# Fitting an antibody to a YlxR domain

The binder covers a partly helical surface on a YlxR domain-containing protein from Bacillota, taking in the last helix, the tail that follows it and neighbouring loops. It is an antibody Fv, with heavy and light chains each numbered sequentially. All structures and binding effects here come from prediction, not measurement.

Target: MKEKPLRLDCVNNIRKEKDSLLRIVLTPSGTVEVDPTGKMNGRGAYLTPDTQTLEKAIKTKRLEKTLGVVIDEKVYQKIRRYLVD

Starting design: VH: EVQLQESGPSLVKPSQTLSLTCSVTGDSISSHDLSWIRKFPGNKLEYMGYIIEGGRVSYHPSLKSRISITRDTSKNQYYLQLNSVTTEDTATYYCASNTLDVWGAGTTVTVSS VL: DIVLTQSPATLSVTPGDSVSLSCRASQSISKYLHWYQQKSHESPRLLIKYASELQSGIPSRFSGSGSGTDFTLSINSVETEDFGMYFCQQEYRNPLTFGGGTKLEIK

## Round 1

Problem: Heavy Y50 lies against target L83 and hydrogen-bonds to its backbone, heavy S58 touches target V84, and light N94 grazes target T51 and the tail. Is the binder predicted to bind better with heavy Y50W, heavy S58H and light N94V?

Solution: No, worse. No reliable binding geometry emerges. Tryptophan lacks tyrosine's hydroxyl, which may matter, but the replacements cannot be judged separately.

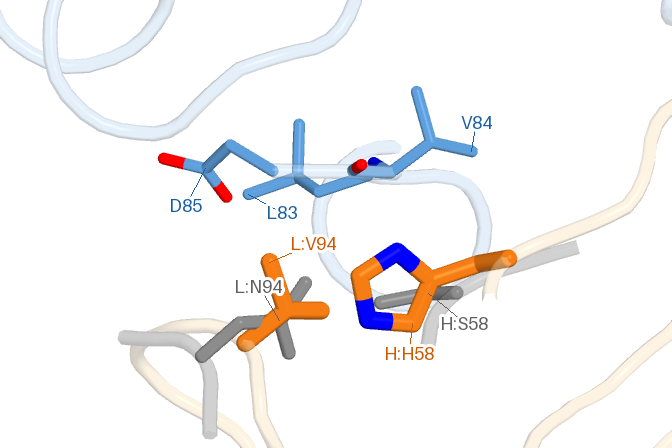
Light N94V and heavy S58H near target L83, V84 and D85, with old side chains gray, new ones orange and target residues blue. Only one of the repeated predictions is pictured each time, with dashes for its possible hydrogen bonds; the description keeps to bonds found in a majority of the models.

## Round 2

Problem: Light Y32 rests on target Q77 and R80, light E91 meets target R81, and light N94 skims the tail. Is light Y32A, E91Q and N94Y a predicted improvement over the best design so far?

Solution: No, a step backward, with the binder's placement uncertain. Removing a ring and a negative charge beside the target's arginines could both be costly.

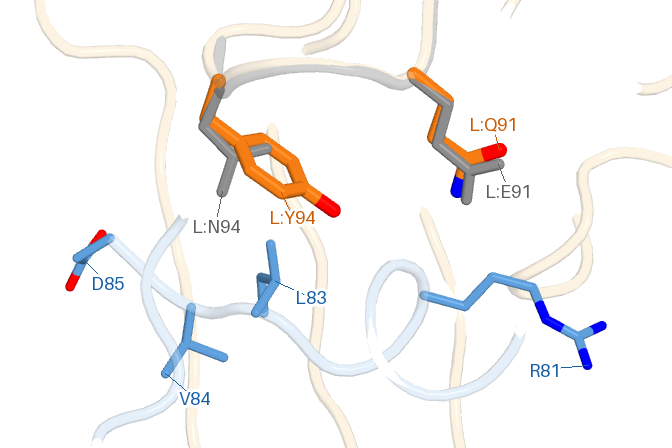
Light N94Y and E91Q, laid onto the earlier pose, near target R81 and L83 to D85.

## Round 3

Problem: Heavy E53 touches target P36 and hydrogen-bonds to Y82. Heavy R56 bonds to the backbone of target D19 and L21, and light Y92 contacts target E55 and R80. Is the computed effect of heavy E53G, heavy R56L and light Y92R on affinity positive, negative or null?

Solution: Negative. The complex is not modelled convincingly. Neither glycine nor leucine offers side-chain hydrogen bonds, a possible cause.

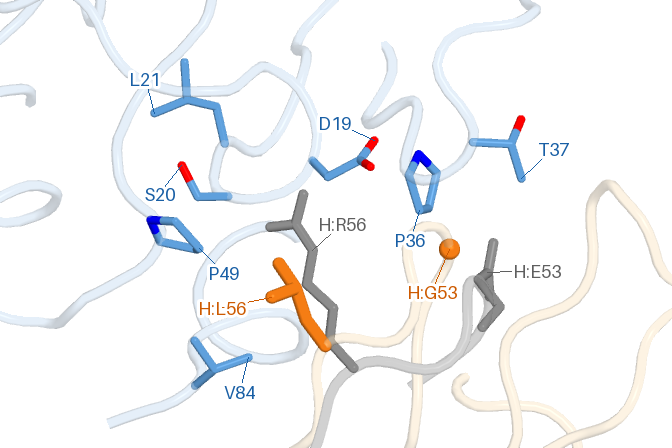
Heavy R56L and E53G near target D19, S20, L21, P36 and V84.

## Round 4

Problem: Heavy Y59 has no steady partner, while light Y32 and E91 lie along the target's last helix. Is the variant with heavy Y59L, light Y32K and light E91W predicted to be the better binder?

Solution: No, worse, and its position is unresolved. Adding a positive charge and removing a negative one probably suits target R80 and R81 poorly.

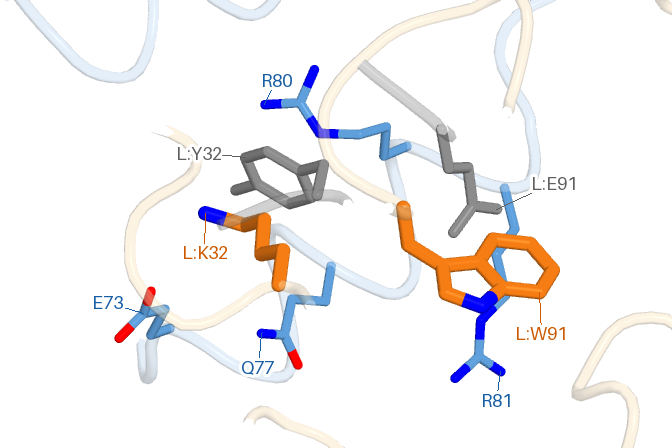
Light Y32K and E91W near target E73, Q77, R80 and R81.

## Round 5

Problem: Light N94, in CDR-L3, only brushes target T51, L83, V84 and D85. Does light N94R gain or lose predicted affinity?

Solution: It gains a great deal and is carried forward. The arginine hydrogen-bonds to the backbone of target R80. Light Y92 adds a backbone hydrogen bond with target T51, while light Y32 leaves target Q77. Carbonyls at a helix's end often lack partners, and a long, positive hydrogen-bond donor seems well suited to reaching them.

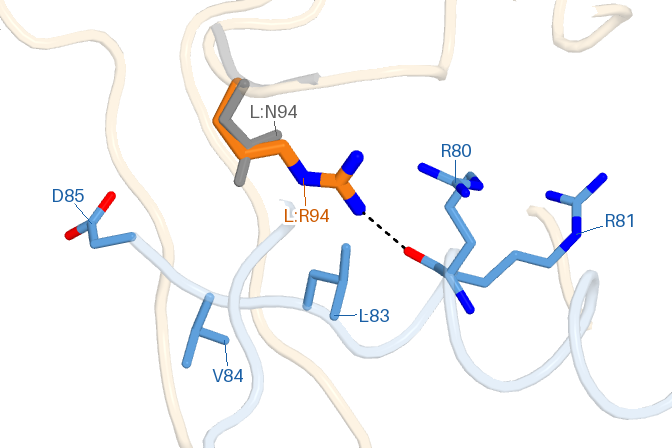
Light N94R near target R80, R81 and L83 to D85.

## Round 6

Problem: Heavy Y59 now grazes target D85, light Y32 hydrogen-bonds to target E73 and rests on R80, and light R94 holds the backbone of target R80. Should we expect better binding with heavy Y59K, light Y32E and light R94V?

Solution: No, far worse, with no dependable model of the complex. Valine cannot make the arginine's bond, and the new glutamate may repel target E73.

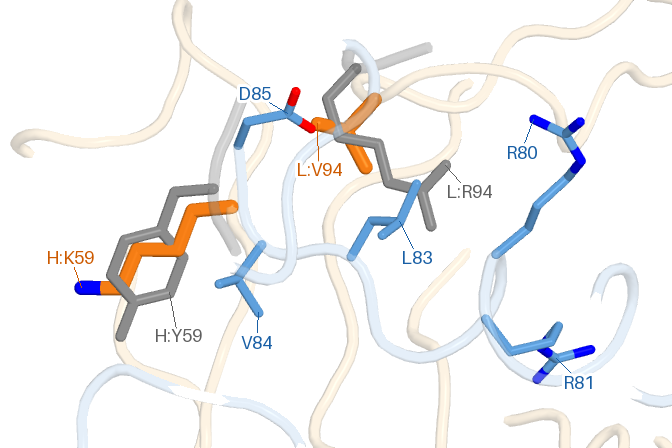
Light R94V and heavy Y59K near target R80, R81 and L83 to D85.

## Round 7

Problem: Light Y32 contacts target E73 and R80, light Y50 lies on target Q77, and light R94 bonds to target R80. Is light Y32Q, Y50D and R94Y a computed improvement?

Solution: No, a long step backward, and the binding mode is unclear. Giving up two rings along the helix together with the arginine probably removes too much support.

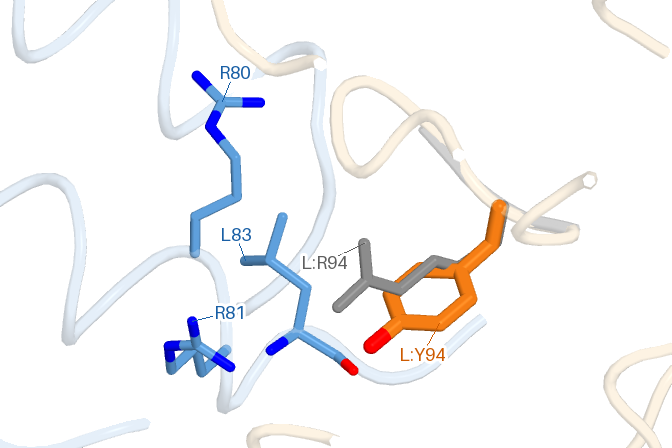
Light R94Y, laid onto the earlier pose, near target R80, R81 and L83.

## Round 8

Problem: Heavy S31 and L34, in CDR-H1, make no lasting contact, and heavy N98, in CDR-H3, just reaches target R81. Is the predicted effect of heavy S31K, L34W and N98F positive, negative or null?

Solution: Strongly positive, so all three join light R94 in the best design so far. Heavy F98 and D33 settle against target R81, heavy E53 against target Y82, and light E91 against target R80. An aromatic face suits arginine, making F98 a plausible contributor. Heavy K31 and W34 still have no steady partner but could reshape their loop, so the credit remains unassigned.

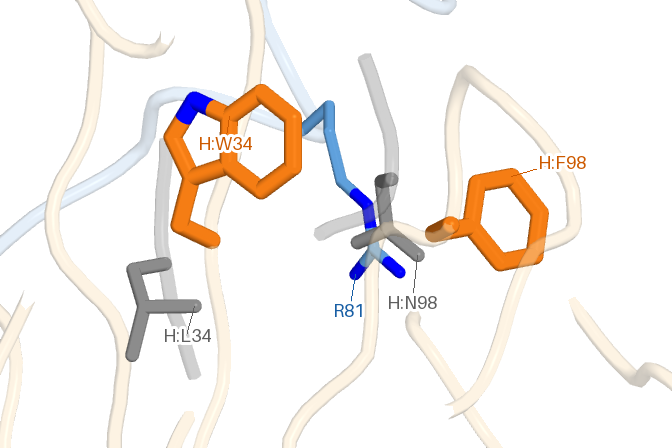
Heavy N98F and L34W, with target R81.

## Round 9

Problem: Light R94 now bonds to the backbone of both target R80 and R81 and lies against L83 and D85. Is light R94L predicted to make the better binder?

Solution: No, a far worse one. Leucine touches target L83 and V84 but makes neither bond. Several other contacts lapse, including a salt bridge from light K31 to target E73. Hydrophobic contact apparently cannot substitute for holding the helix's end.

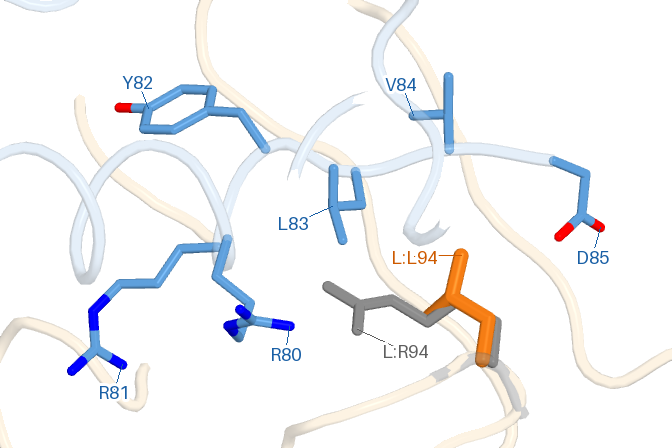
Light R94L near target residues R80 to D85.

## Round 10

Problem: Light Y92 sits against target T51 and E55, with backbone hydrogen bonds to target T51 and R80. Does light Y92A gain or lose modelled affinity?

Solution: It loses heavily. The bond to target R80 survives and light Y32 adds another, but the contacts with target T51 and E55 vanish, as does light R94's bond to target R81. The ring probably both covers this patch and steadies CDR-L3.

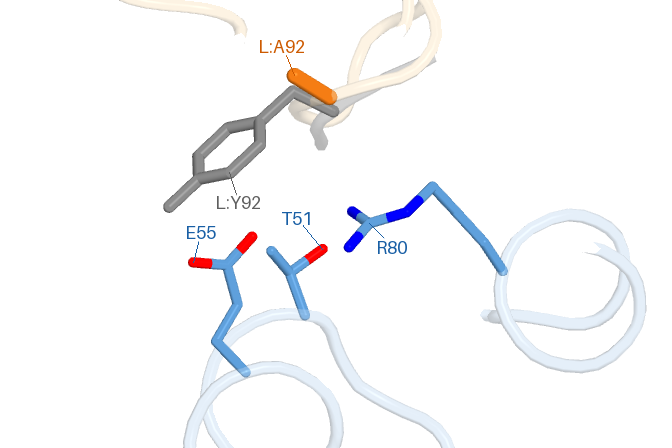
Light Y92A near target T51, E55 and R80.

## Round 11

Problem: Heavy I52 meets target Y82, heavy S58 skims target L83 and V84, and heavy F98 lies on target R81. Is binding predicted to be better with heavy I52F, S58Y and F98Q?

Solution: No, far worse. Both new rings reach target V84, and heavy Q98 touches target R81 and forms a backbone hydrogen bond with it, while heavy D33 loses that residue. The added contacts do not explain the decline, though losing the ring at heavy 98 might.

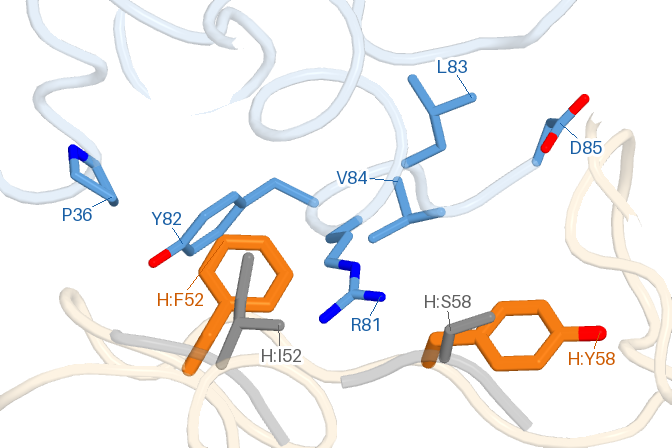
Heavy I52F and S58Y near target P36 and R81 to D85.

## Round 12

Problem: Heavy E53, in CDR-H2, touches target P36 and Y82 and hydrogen-bonds to the latter. Is heavy E53A an expected improvement?

Solution: No, a step backward. Alanine keeps only target P36, and target R81 loses its contact with heavy D33 and its bond to light R94. Reaching the tyrosine seems to need a longer, polar side chain, consistent with the glycine variant of round 3.

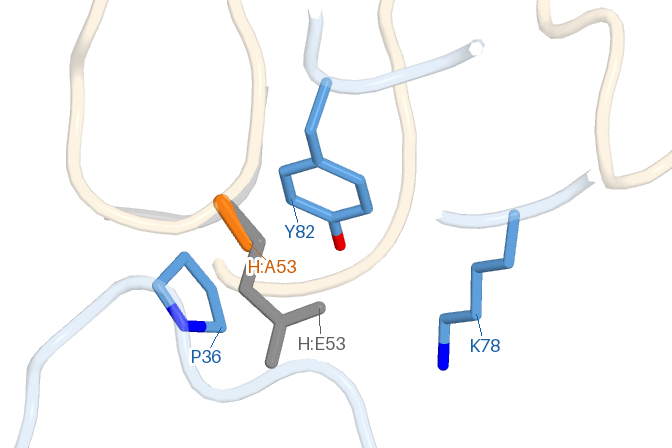
Heavy E53A near target P36, K78 and Y82.

## Round 13

Problem: Light R94 bonds to the backbone at the end of the target's helix and touches the tail. Is the computed effect of light R94Q positive, negative or null?

Solution: Strongly negative. Glutamine touches only target D85. Heavy Y50 gains a bond to the backbone of target R81, but heavy F98 and light E91 lose packing against the target's arginines. Polarity alone appears insufficient: glutamine, like the original asparagine, lacks arginine's reach and charge.

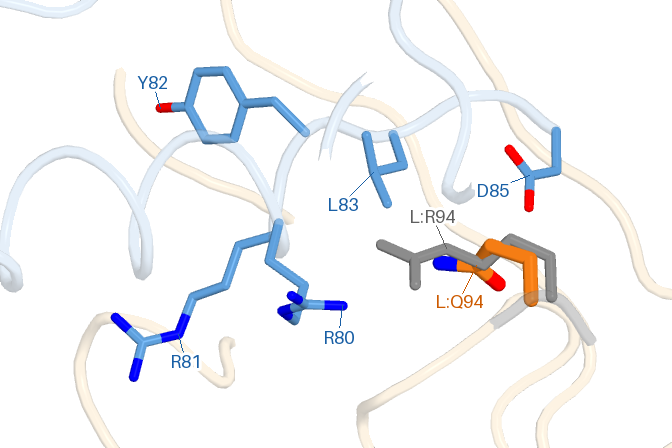
Light R94Q near target R80, R81, Y82, L83 and D85.

## Round 14

Problem: Heavy D33 touches target R81, heavy Y50 bonds to the backbone of target L83, and light E53 forms a salt bridge with target K74. Is the variant with heavy D33E, heavy Y50V and light E53Y predicted to be the better binder?

Solution: No, far worse. Heavy E33 only grazes target R81, and the other two lose steady contact. Light Y32 and R94 find new hydrogen bonds, but heavy F98, light E91 and light Y92 each shed an interaction. The missing hydroxyl and salt bridge may both contribute.

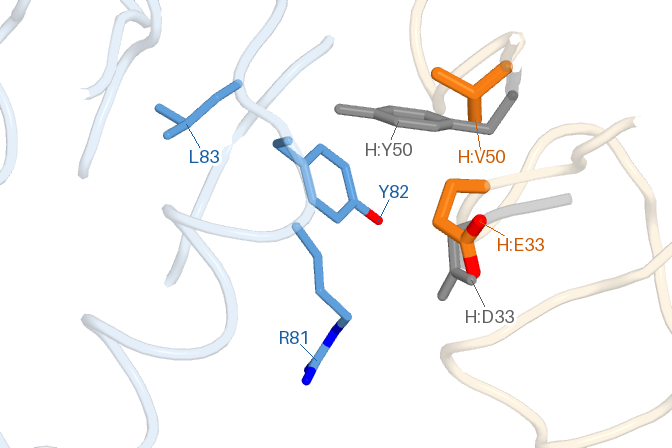
Heavy D33E and Y50V near target R81, Y82 and L83.

## Round 15

Problem: Heavy I52 rests on target Y82, light Y32 and E91 touch target R80, and light E91 forms a salt bridge with target R81. Does heavy I52Y with light Y32V and E91R gain or lose predicted affinity?

Solution: It loses greatly, and no trustworthy arrangement is found. Reversing the charge beside the target's arginines is a likely, though unisolated, cause.

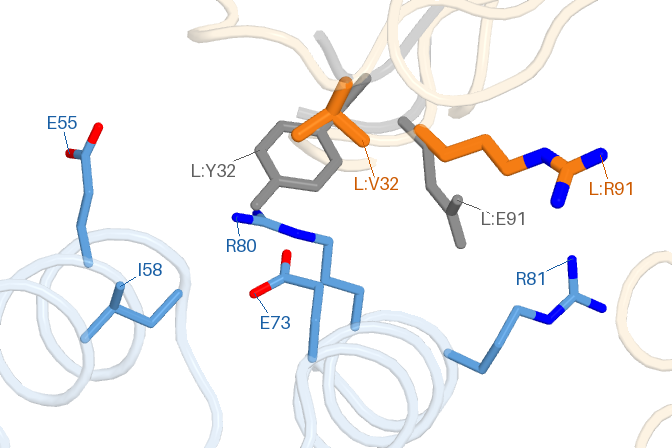
Light Y32V and E91R near target E55, I58, E73, R80 and R81.

## Round 16

Problem: Heavy D33 meets target R81, light Y50 meets target Q77, and light Y92 covers target T51 and E55. Is better binding predicted with heavy D33L, light Y50I and light Y92D?

Solution: No, far worse, with the docking left in doubt. Aspartate may repel target E55, while leucine removes a negative charge beside target R81.

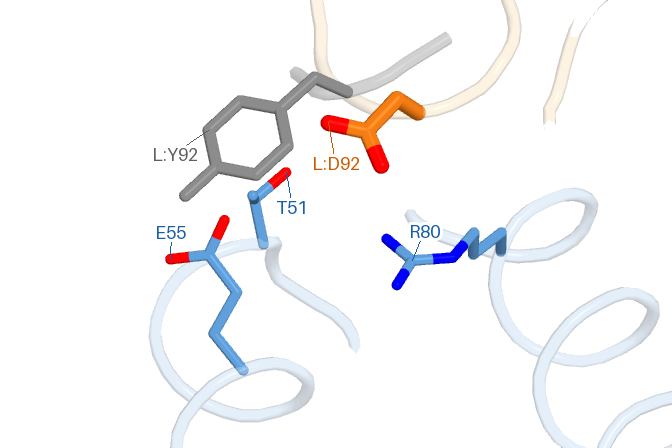
Light Y92D near target T51, E55 and R80.

## Round 17

Problem: Light R93, in CDR-L3, lies against target T51. Is light R93K a predicted improvement over the best design so far?

Solution: No, it is on par, so arginine stays. Lysine makes the same contact, suggesting that either long, positive side chain serves.

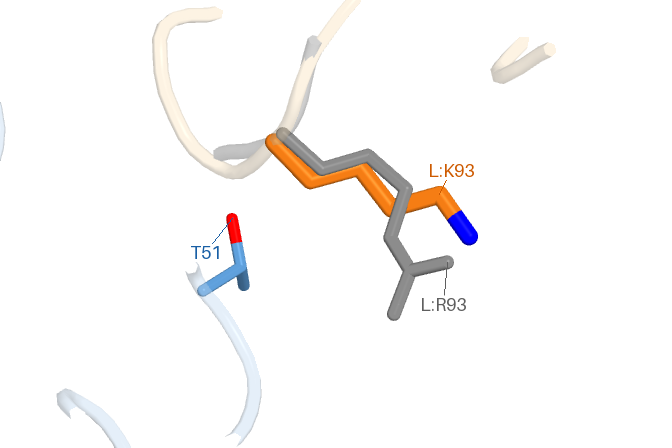
Light R93K beside target T51.

## What this target wants

The best design overall is that of round 8, combining light N94R with heavy S31K, L34W and N98F. It is predicted to bind far better than the start, with a confidently modelled interface.

Final design: VH: EVQLQESGPSLVKPSQTLSLTCSVTGDSISKHDWSWIRKFPGNKLEYMGYIIEGGRVSYHPSLKSRISITRDTSKNQYYLQLNSVTTEDTATYYCASFTLDVWGAGTTVTVSS VL: DIVLTQSPATLSVTPGDSVSLSCRASQSISKYLHWYQQKSHESPRLLIKYASELQSGIPSRFSGSGSGTDFTLSINSVETEDFGMYFCQQEYRRPLTFGGGTKLEIK

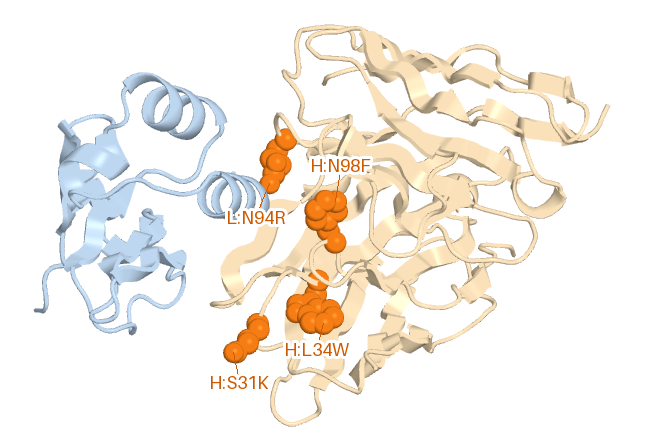
The final complex, with the target pale blue, the binder pale orange and side chains that differ from the start as orange spheres.

The predictions favor a binder built around the end of the target's last helix. Single replacements give the clearest guidance: arginine at light 94 for the backbone of target R80 and R81, tyrosine at light 92 over target T51 and E55, and glutamate at heavy 53 for target Y82. Light 93 accepts arginine or lysine.

Less certainly, since these changed only in groups, the predictions favor surrounding the target's arginines with rings and acids: heavy F98 and D33, and light Y32 and E91. Heavy Y50 and R56 supply hydrogen bonds to the target's backbone, heavy I52 and light Y50 add packing, and light K31 and E53 pair with target E73 and K74.

The models argue against leucine or glutamine at light 94, against trimming light 92 or heavy 53 to alanine, and probably against putting positive side chains at light 32 or 91.